Fitting a nanobody to a BolA family protein

The surface this nanobody covers is mostly helical, with acidic side chains lying among small hydrophobic and basic ones. It belongs to a BolA family transcriptional regulator from a Rhodobiaceae bacterium. All structures and binding effects described here come from calculation, not from experiment.

Target sequence: MTQVCQIIEQKLRDTYTPQYLHISDESHLHAGHSGARPEGETHFRVHMVAALFDAMNRIDRQRHVLDCLADELQGPVHALALKLQSPKEAEKT

Starting nanobody: QVQLQESGGGLVQAGGSLRLSCAASGSISSSSIMGWYRQAPGKQREFVAISLSSKEYYAGSVKGRFTISRDNAKNTVYLQMNSLEPEDTAVYYCNVLSRGRLYWGQGTQVTVSA

Backbone model:
């Protein structure tokens, strides 16, 4: 787990108290793009299950998470793929 | 930096009402997300209400009894709690999510007696 990934994980756990959180650095899939760096940590995939999302529509879930990670998105992170589920939604799979 | 100060907690009888306030010091934007959470003894902190843009979201257990509102000119968020029940007893925390920074208040105790 790298420094940017550790920052993202800590922020998400502090903010959402998730029942499930998985973060993967997918920067290797984007090597050679203008947004990619040789050291990685520019493209992340996040799967999070949190009770807060039961109350929220999908657009506001995404907005909330993007606001939470605004510093990282203005800095090293160029792309962030989000799968944001309520516990009820996660049980359907 | 932003500092949050909750007030308005206390002891109230079941069926009663309380209004919590949370004043933010420092600069926060009107697009900041402000919310209320609570933690009862022996339980995890749980979501109560969130003000996001022009929308309000509530936990199912408080919907229809609690109302969140905000005064952007005063950098203050409120929680109007009506029809209080003993199960609402908890420390209530406000928070602000502003430009990637999450700020928590110190909490205010709400105790609802039967």
């Amino acid at each position: 787990m790298t420094q940017v990934c550790q920052i993202i994980e800590q922020k998400l756990r502090d903010t959402y108290t998730p029942q499930y959180l998985h973060i993967s650095d997918e920067s290797h899939l984007h090597a050679g793009h203008s947004g990619a760096r040789p050291e990685g940590e520019t493209h992340f995939r996040v799967h999070m299950v949190a009770a807060l999302f039961d109350a929220m529509n999908r657009i506001d879930r995404q907005r909330h998470v993007l606001d939470c990670l605004a510093d990282e998105l203005q800095g090293p992170v160029h792309a962030l793929a989000l799968k944001l589920q309520s516990p009820k939604e996660a049980e359907k799979t | 930096q932003v500092q949050l100060q909750e007030s308005g907690g206390g002891l109230v009888q079941a069926g009663g009402s309380l209004r919590l306030s949370c004043a933010a010091s420092g600069s926060i934007s009107s697009s900041s997300i402000m919310g209320w959470y609570r933690q009862a003894p022996g339980k995890q902190r749980e979501f109560v209400a969130i003000s996001l843009s022009s929308k309000e979201y509530y936990a199912g257990s408080v919907k229809g009894r609690f109302t969140i509102s905000r005064d952007n000119a005063k950098n203050t968020v409120y929680l109007q709690m009506n029809s209080l029940e003993p199960e609402d007893t908890a420390v209530y925390y406000c928070n602000v999510l502003s430009r990637g920074r999450l700020y928590w208040g110190q909490g205010t105790q709400v105790t609802v007696s039967a």

Residues are numbered sequentially along each chain, not by an antibody scheme. At the start, the binder's CDR1, CDR2 and framework residue F47 cover the target from L52 to D67, while CDR3 meets target K11, D14, T15, D67, C68 and D71. Every mutation is in the binder, and each variant is built on and compared with the best design so far.

1. Problem: What does S31D/I50E/G100D, which puts an acid in each CDR, do to the starting design? Solution: Predicted binding is far weaker, and no reliable complex emerges. Binder S31 has no lasting contact to lose, but I50 rests on target L52, and the G100 backbone hydrogen-bonds to target K11 and D67. Added negative charge may suit this acid-rich surface poorly, though no single mutation can be blamed.

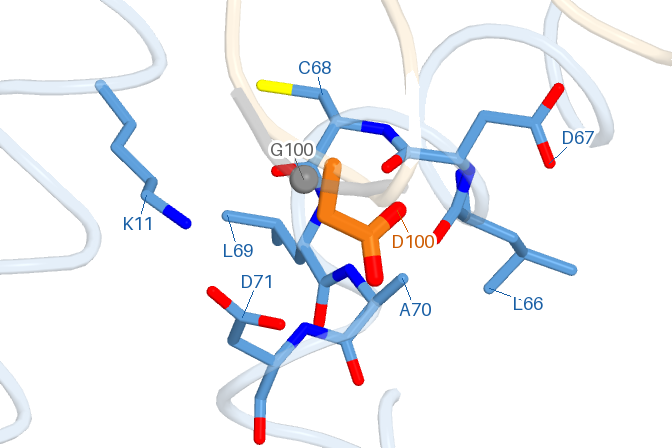
G100D, laid onto the earlier pose near target K11, D67 and D71, with the old side chain gray, the new one orange and target residues blue. In every panel, a dashed line is a polar contact in that particular model; the description keeps to bonds found in a majority of the models.

2. Problem: How does L102M in CDR3 fare? Solution: It ranks about the same and is not kept. The leucine lies against target D14 and T15; the more flexible methionine keeps only T15, while binder R45 gains a hydrogen bond to the D14 backbone. These small changes may offset each other.

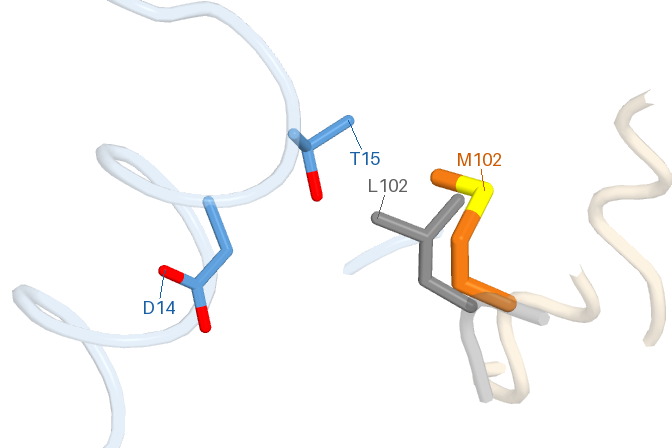
L102M beside target D14 and T15.

3. Problem: What follows from R101Y, one position earlier? Solution: The predicted loss is large, and the binder's placement becomes uncertain. Binder R101 forms a salt bridge with target D71, despite lying near the like charge of target K11. Neutral tyrosine cannot form that bridge, which may matter in this design.

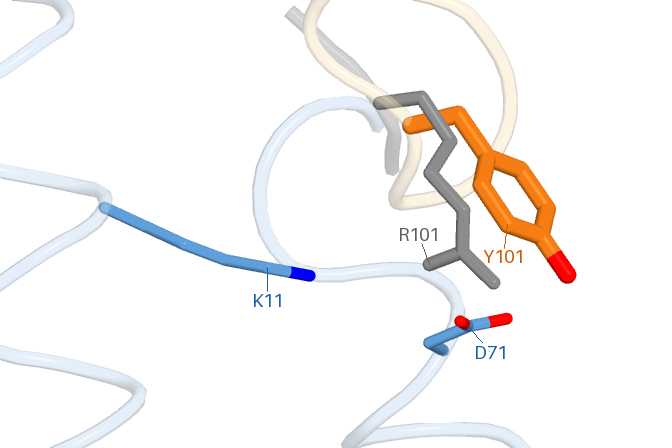
R101Y with target K11 and D71.

4. Problem: What happens when G100M adds a side chain in CDR3? Solution: The variant ranks far lower. The glycine backbone bonds to target K11 and D67, whereas the methionine variant has no dependable pose. With no new contacts to compare, the cause stays open.

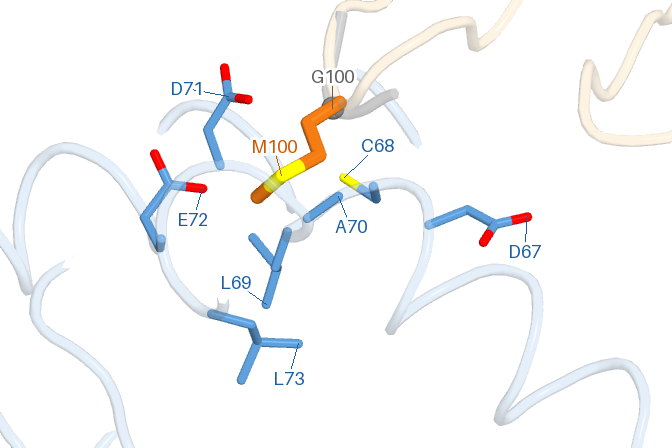
G100M, laid onto the earlier pose, along target D67 to L73.

5. Problem: How does L52V in CDR2 compare? Solution: Predicted affinity is lower, and the model settles on no clear arrangement. Binder L52 leans against target D60 and H64, a helical turn apart. Valine, shorter and branched near the backbone, may be unable to reach them.

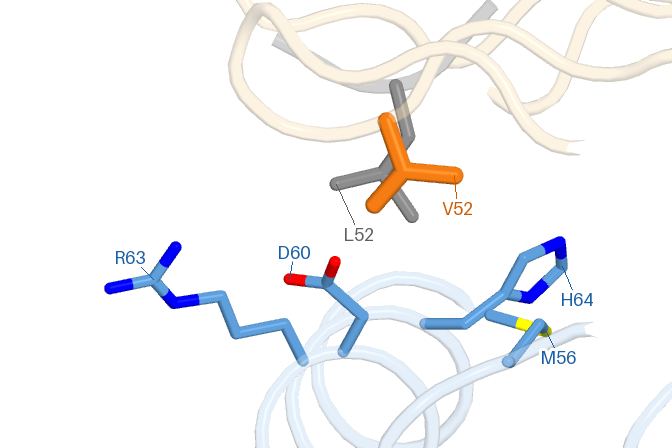
L52V facing target M56, D60, R63 and H64.

6. Problem: What does removing a side chain with L102G do? Solution: Predicted binding is essentially unchanged, and the starting design stays. Glycine gives up leucine's contacts with target D14 and T15, and binder R45 again bonds to the D14 backbone. The leucine's packing seems to contribute little.

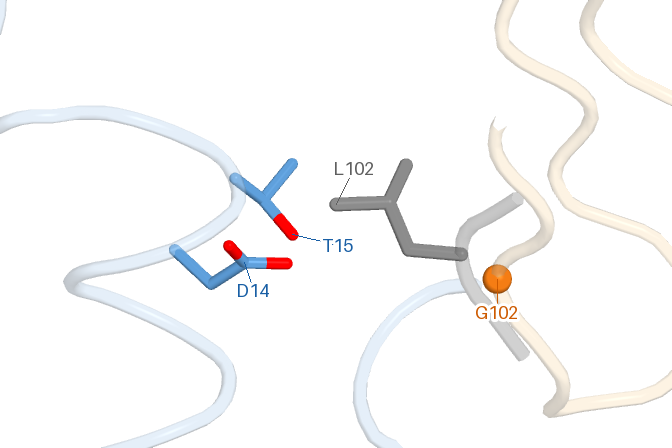
L102G next to target D14 and T15.

7. Problem: Where does G100L rank? Solution: Far higher, and it becomes the best design so far. The backbone at binder position 100 trades its hydrogen bonds to target K11 and D67 for one to Q74. Binder I33 gains contact with target R63, I50 with H64, and R45 a backbone hydrogen bond with T17, while the R101 salt bridge and L102's contact with target T15 disappear. Such scattered changes suggest a shift of the whole binder, but do not explain why leucine and methionine differ so much.

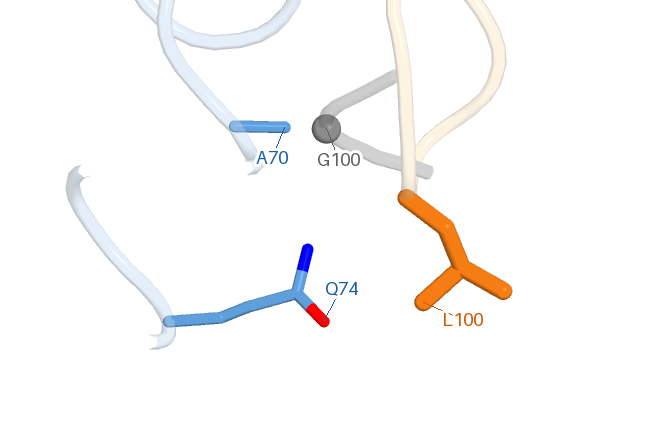
G100L near target A70 and Q74, with the old binder laid onto the new pose.

8. Problem: With L100 in place, what is the effect of L52W? Solution: Predicted affinity is far lower, with no trustworthy pose. Binder L52 touches only target D60 in the best design so far. The much larger tryptophan may not fit among its present neighbors.

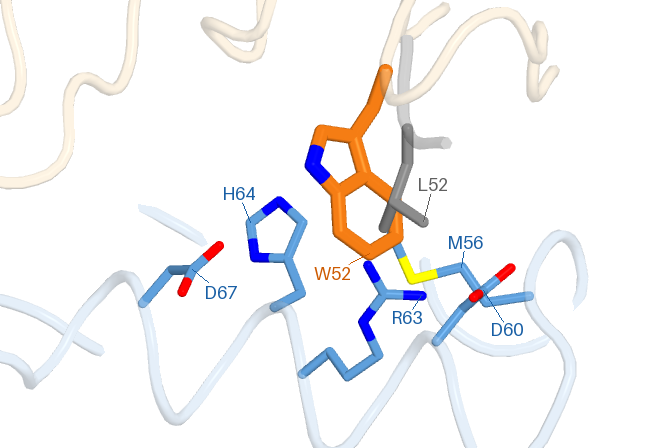
L52W with target M56, D60, R63, H64 and D67.

9. Problem: How does L97F in CDR3 turn out? Solution: It brings a large predicted loss and leaves the docking unresolved. Binder L97 nestles against target H64, D67 and C68. A flat, rigid ring may match this stretch of helix less well than leucine does.

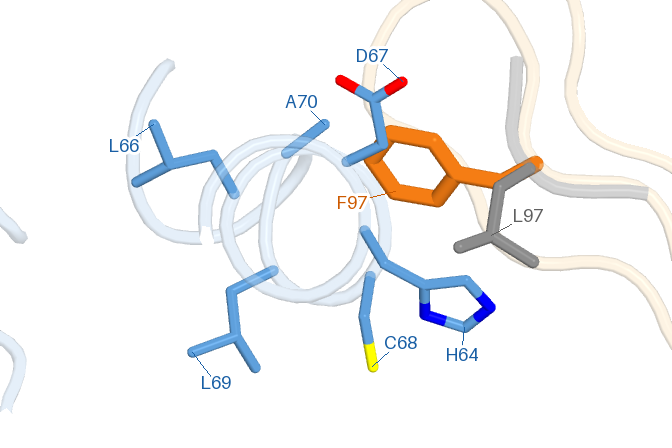
L97F, laid onto the earlier pose, by target H64, D67 and C68.

10. Problem: What comes of I33S/L52W/L100A, spread across the CDRs? Solution: Predicted binding is stronger, and all three mutations carry forward. Binder S33 gives up isoleucine's contacts with target R63 and D67 but hydrogen-bonds to H64. Binder W52 spreads over target M56, D60, R63 and H64, where leucine met only D60. Binder A100 touches target A70, and its backbone bonds to K11 instead of Q74. The R101 salt bridge returns and L102 lies against target D14 and T15, while binder Q44 and R45 leave target T17 and I50 leaves H64. Since L52W alone ranks far lower, its partners matter: the small serine may make room for the ring, though no mutation earns the credit by itself.

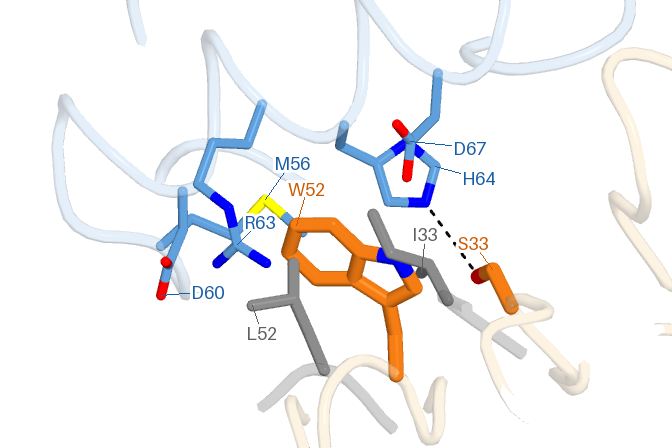
L52W and I33S around target M56, D60, R63, H64 and D67.

11. Problem: What does Y57L in CDR2 do to this design? Solution: It ranks far lower. Leucine still covers target A55 and M56, but cannot make tyrosine's hydrogen bond to D60; binder S53 also loses its bond to target R63. The tyrosine probably matters because it offers a hydrophobic ring and a hydroxyl donor together.

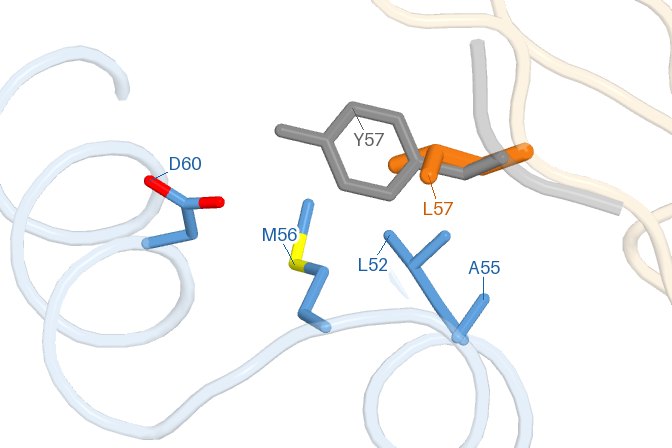
Y57L beside target L52, A55, M56 and D60.

12. Problem: How does Y58L/R99H/A100S compare? Solution: Predicted affinity is about level, so none of these is kept. Binder positions 58 and 99 only graze target A55 and D71, respectively, before and after. S100 keeps the backbone bond to target K11, adds hydrogen bonds to K11 and the backbone of C68, A70 and D71, and touches A70 and D71. Binder S53 loses its bond to target R63. New hydrogen bonds need not pay, perhaps because polar groups must shed water to form them.

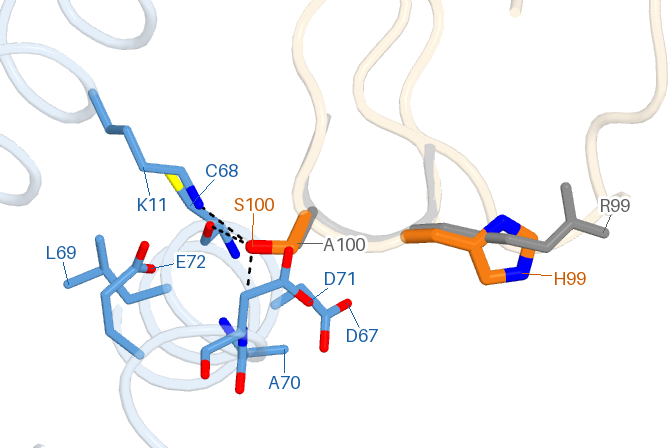
A100S and R99H near target K11, C68, A70 and D71.

13. Problem: What is the result of W52Y/Y57I/A100W? Solution: A large predicted loss, with no convincing complex. The variant replaces binder W52's broad cover of target M56 to H64, removes the Y57 hydroxyl that bonds to target D60, and puts a bulky ring where A100 meets target A70. The lost hydroxyl echoes Y57L, but any of the three could contribute.

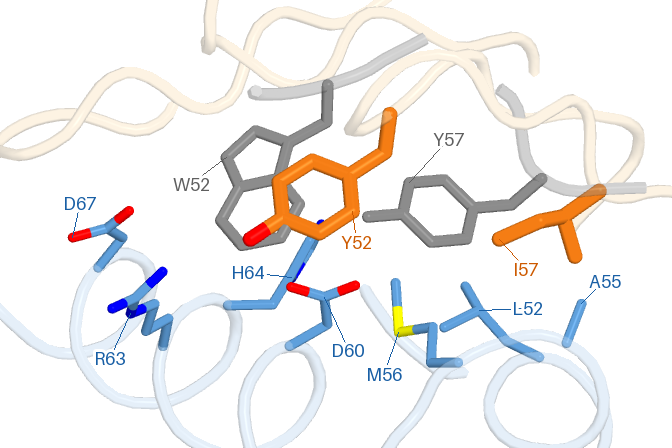
W52Y and Y57I with target A55, M56, D60, R63 and H64.

14. Problem: And I50Y/K55Y/A100T? Solution: Predicted binding is much weaker, and the pose is in doubt. Tyrosines replace binder I50, which rests on target L52, and K55, which forms a salt bridge with target D60. Threonine adds a branch where A100 sits by target K11 and A70. Crowding and lost charge pairing are both plausible and cannot be separated here.

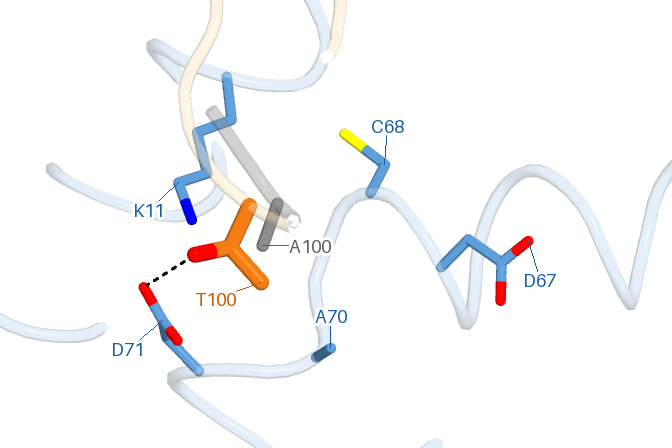
A100T near target K11, A70 and D71.

15. Problem: How does A100V fare by itself? Solution: It ranks lower. Valine merely brushes target K11 and D71, without alanine's backbone bond to K11 or its contact with A70, and binder R101 loses its salt bridge. In this arrangement, the branched side chain may nudge the loop out of place.

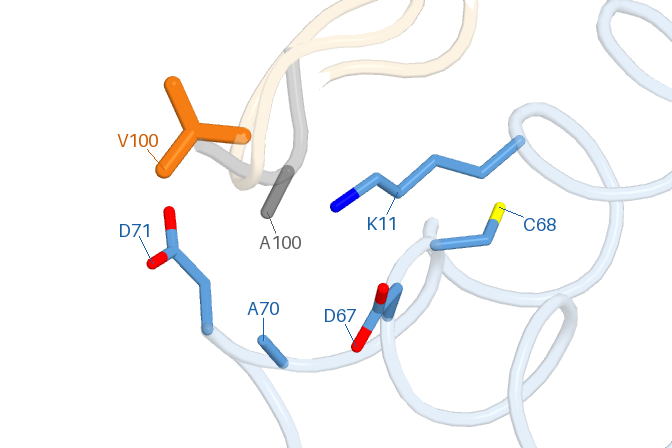
A100V with target K11, A70 and D71.

16. Problem: What does L102T in CDR3 bring? Solution: A predicted gain, making this the best design so far. Threonine gives up leucine's contact with target D14, but stays against T15 and hydrogen-bonds to it. In the binder's framework, W104 now bonds to the side chain and backbone of target D14, and F47 reaches target A51. A small polar residue appears to suit this polar patch and may let W104 approach.

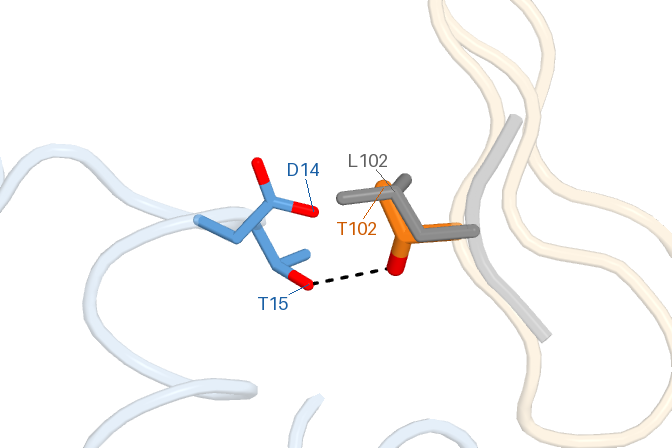
L102T beside target D14 and T15.

17. Problem: What happens with Y58A in CDR2? Solution: The ranking hardly moves, and Y58 stays. Tyrosine and alanine alike only skim target A55, so the ring probably adds little to the interface.

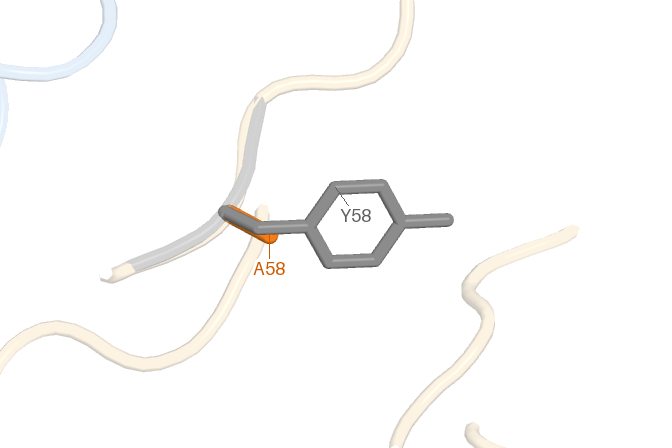
Y58A, with no target residue close enough to be drawn.

18. Problem: How does T102I compare? Solution: Predicted affinity is lower. Isoleucine is branched like threonine and still touches target T15, but cannot hydrogen-bond to it. This supports the inference that threonine's hydroxyl is what helps.

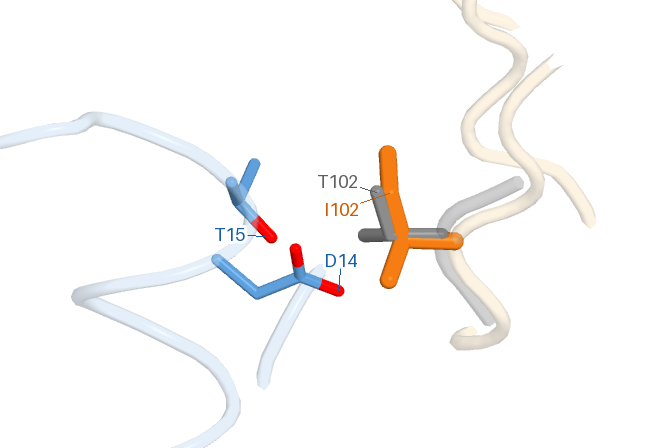
T102I next to target D14 and T15.

19. Problem: What does L97F do now that its surroundings have changed? Solution: Predicted binding is again far weaker. Phenylalanine keeps leucine's contacts with target D67 and C68 and adds H64, but binder W104 loses its bond to the target D14 side chain, and binder R101 comes near the like charge of target K11. The ring may disturb its neighbors at a cost that outweighs the added contact.

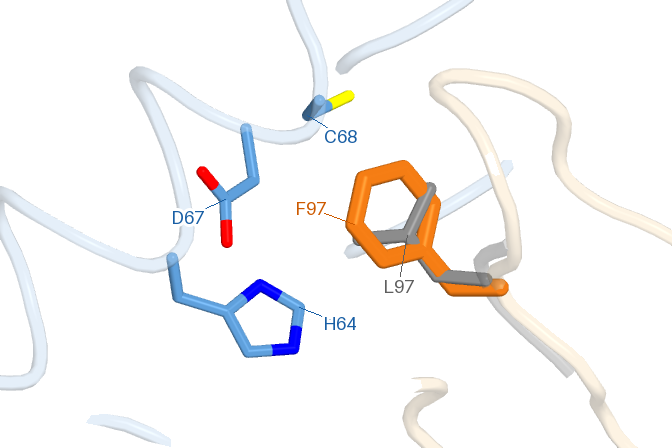
L97F against target H64, D67 and C68.

The best design overall is the one from variant 16, which differs from the start by I33S/L52W/G100A/L102T. It ranks far higher than the starting nanobody, and its interface is predicted with confidence.

Final nanobody: QVQLQESGGGLVQAGGSLRLSCAASGSISSSSSMGWYRQAPGKQREFVAISWSSKEYYAGSVKGRFTISRDNAKNTVYLQMNSLEPEDTAVYYCNVLSRARTYWGQGTQVTVSA

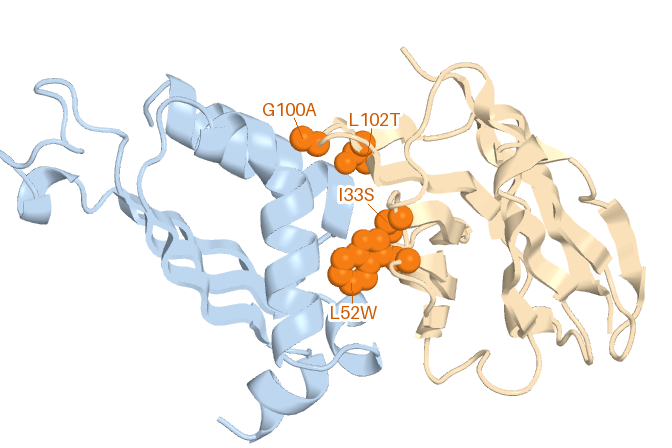
The whole final complex, with the target pale blue, the binder pale orange and the side chains that differ from the start as orange spheres.

So what does this target want? Around target M56, D60, R63 and H64, the predictions favor a broad aromatic side chain at binder position 52, but only as seen together with the small S33 and A100. They favor tyrosine at binder 57, covering target A55 and M56 and bonding to D60. Binder K55 also pairs with D60, and the hydrophobic F47 and I50 cover target L52, though none of these three is varied alone.

In CDR3, the predictions favor leucine at 97 against target D67 and C68, arginine at 101 opposite target D71, and threonine at 102, bonding to target T15 while binder W104 engages D14. Position 100 depends on context: leucine gives a large predicted gain in a shifted pose, whereas the final arrangement suits alanine and appears to tolerate serine. Binder position 58 seems permissive.

The changes to avoid, by these predictions, are phenylalanine at binder 97, leucine at 57, tyrosine at 101, valine at 52, methionine or valine at 100, isoleucine in place of T102, and several added acids at once. Additional contacts do not by themselves mean stronger predicted binding, and a mutation that ranks lower alone can still belong to a combination that ranks higher.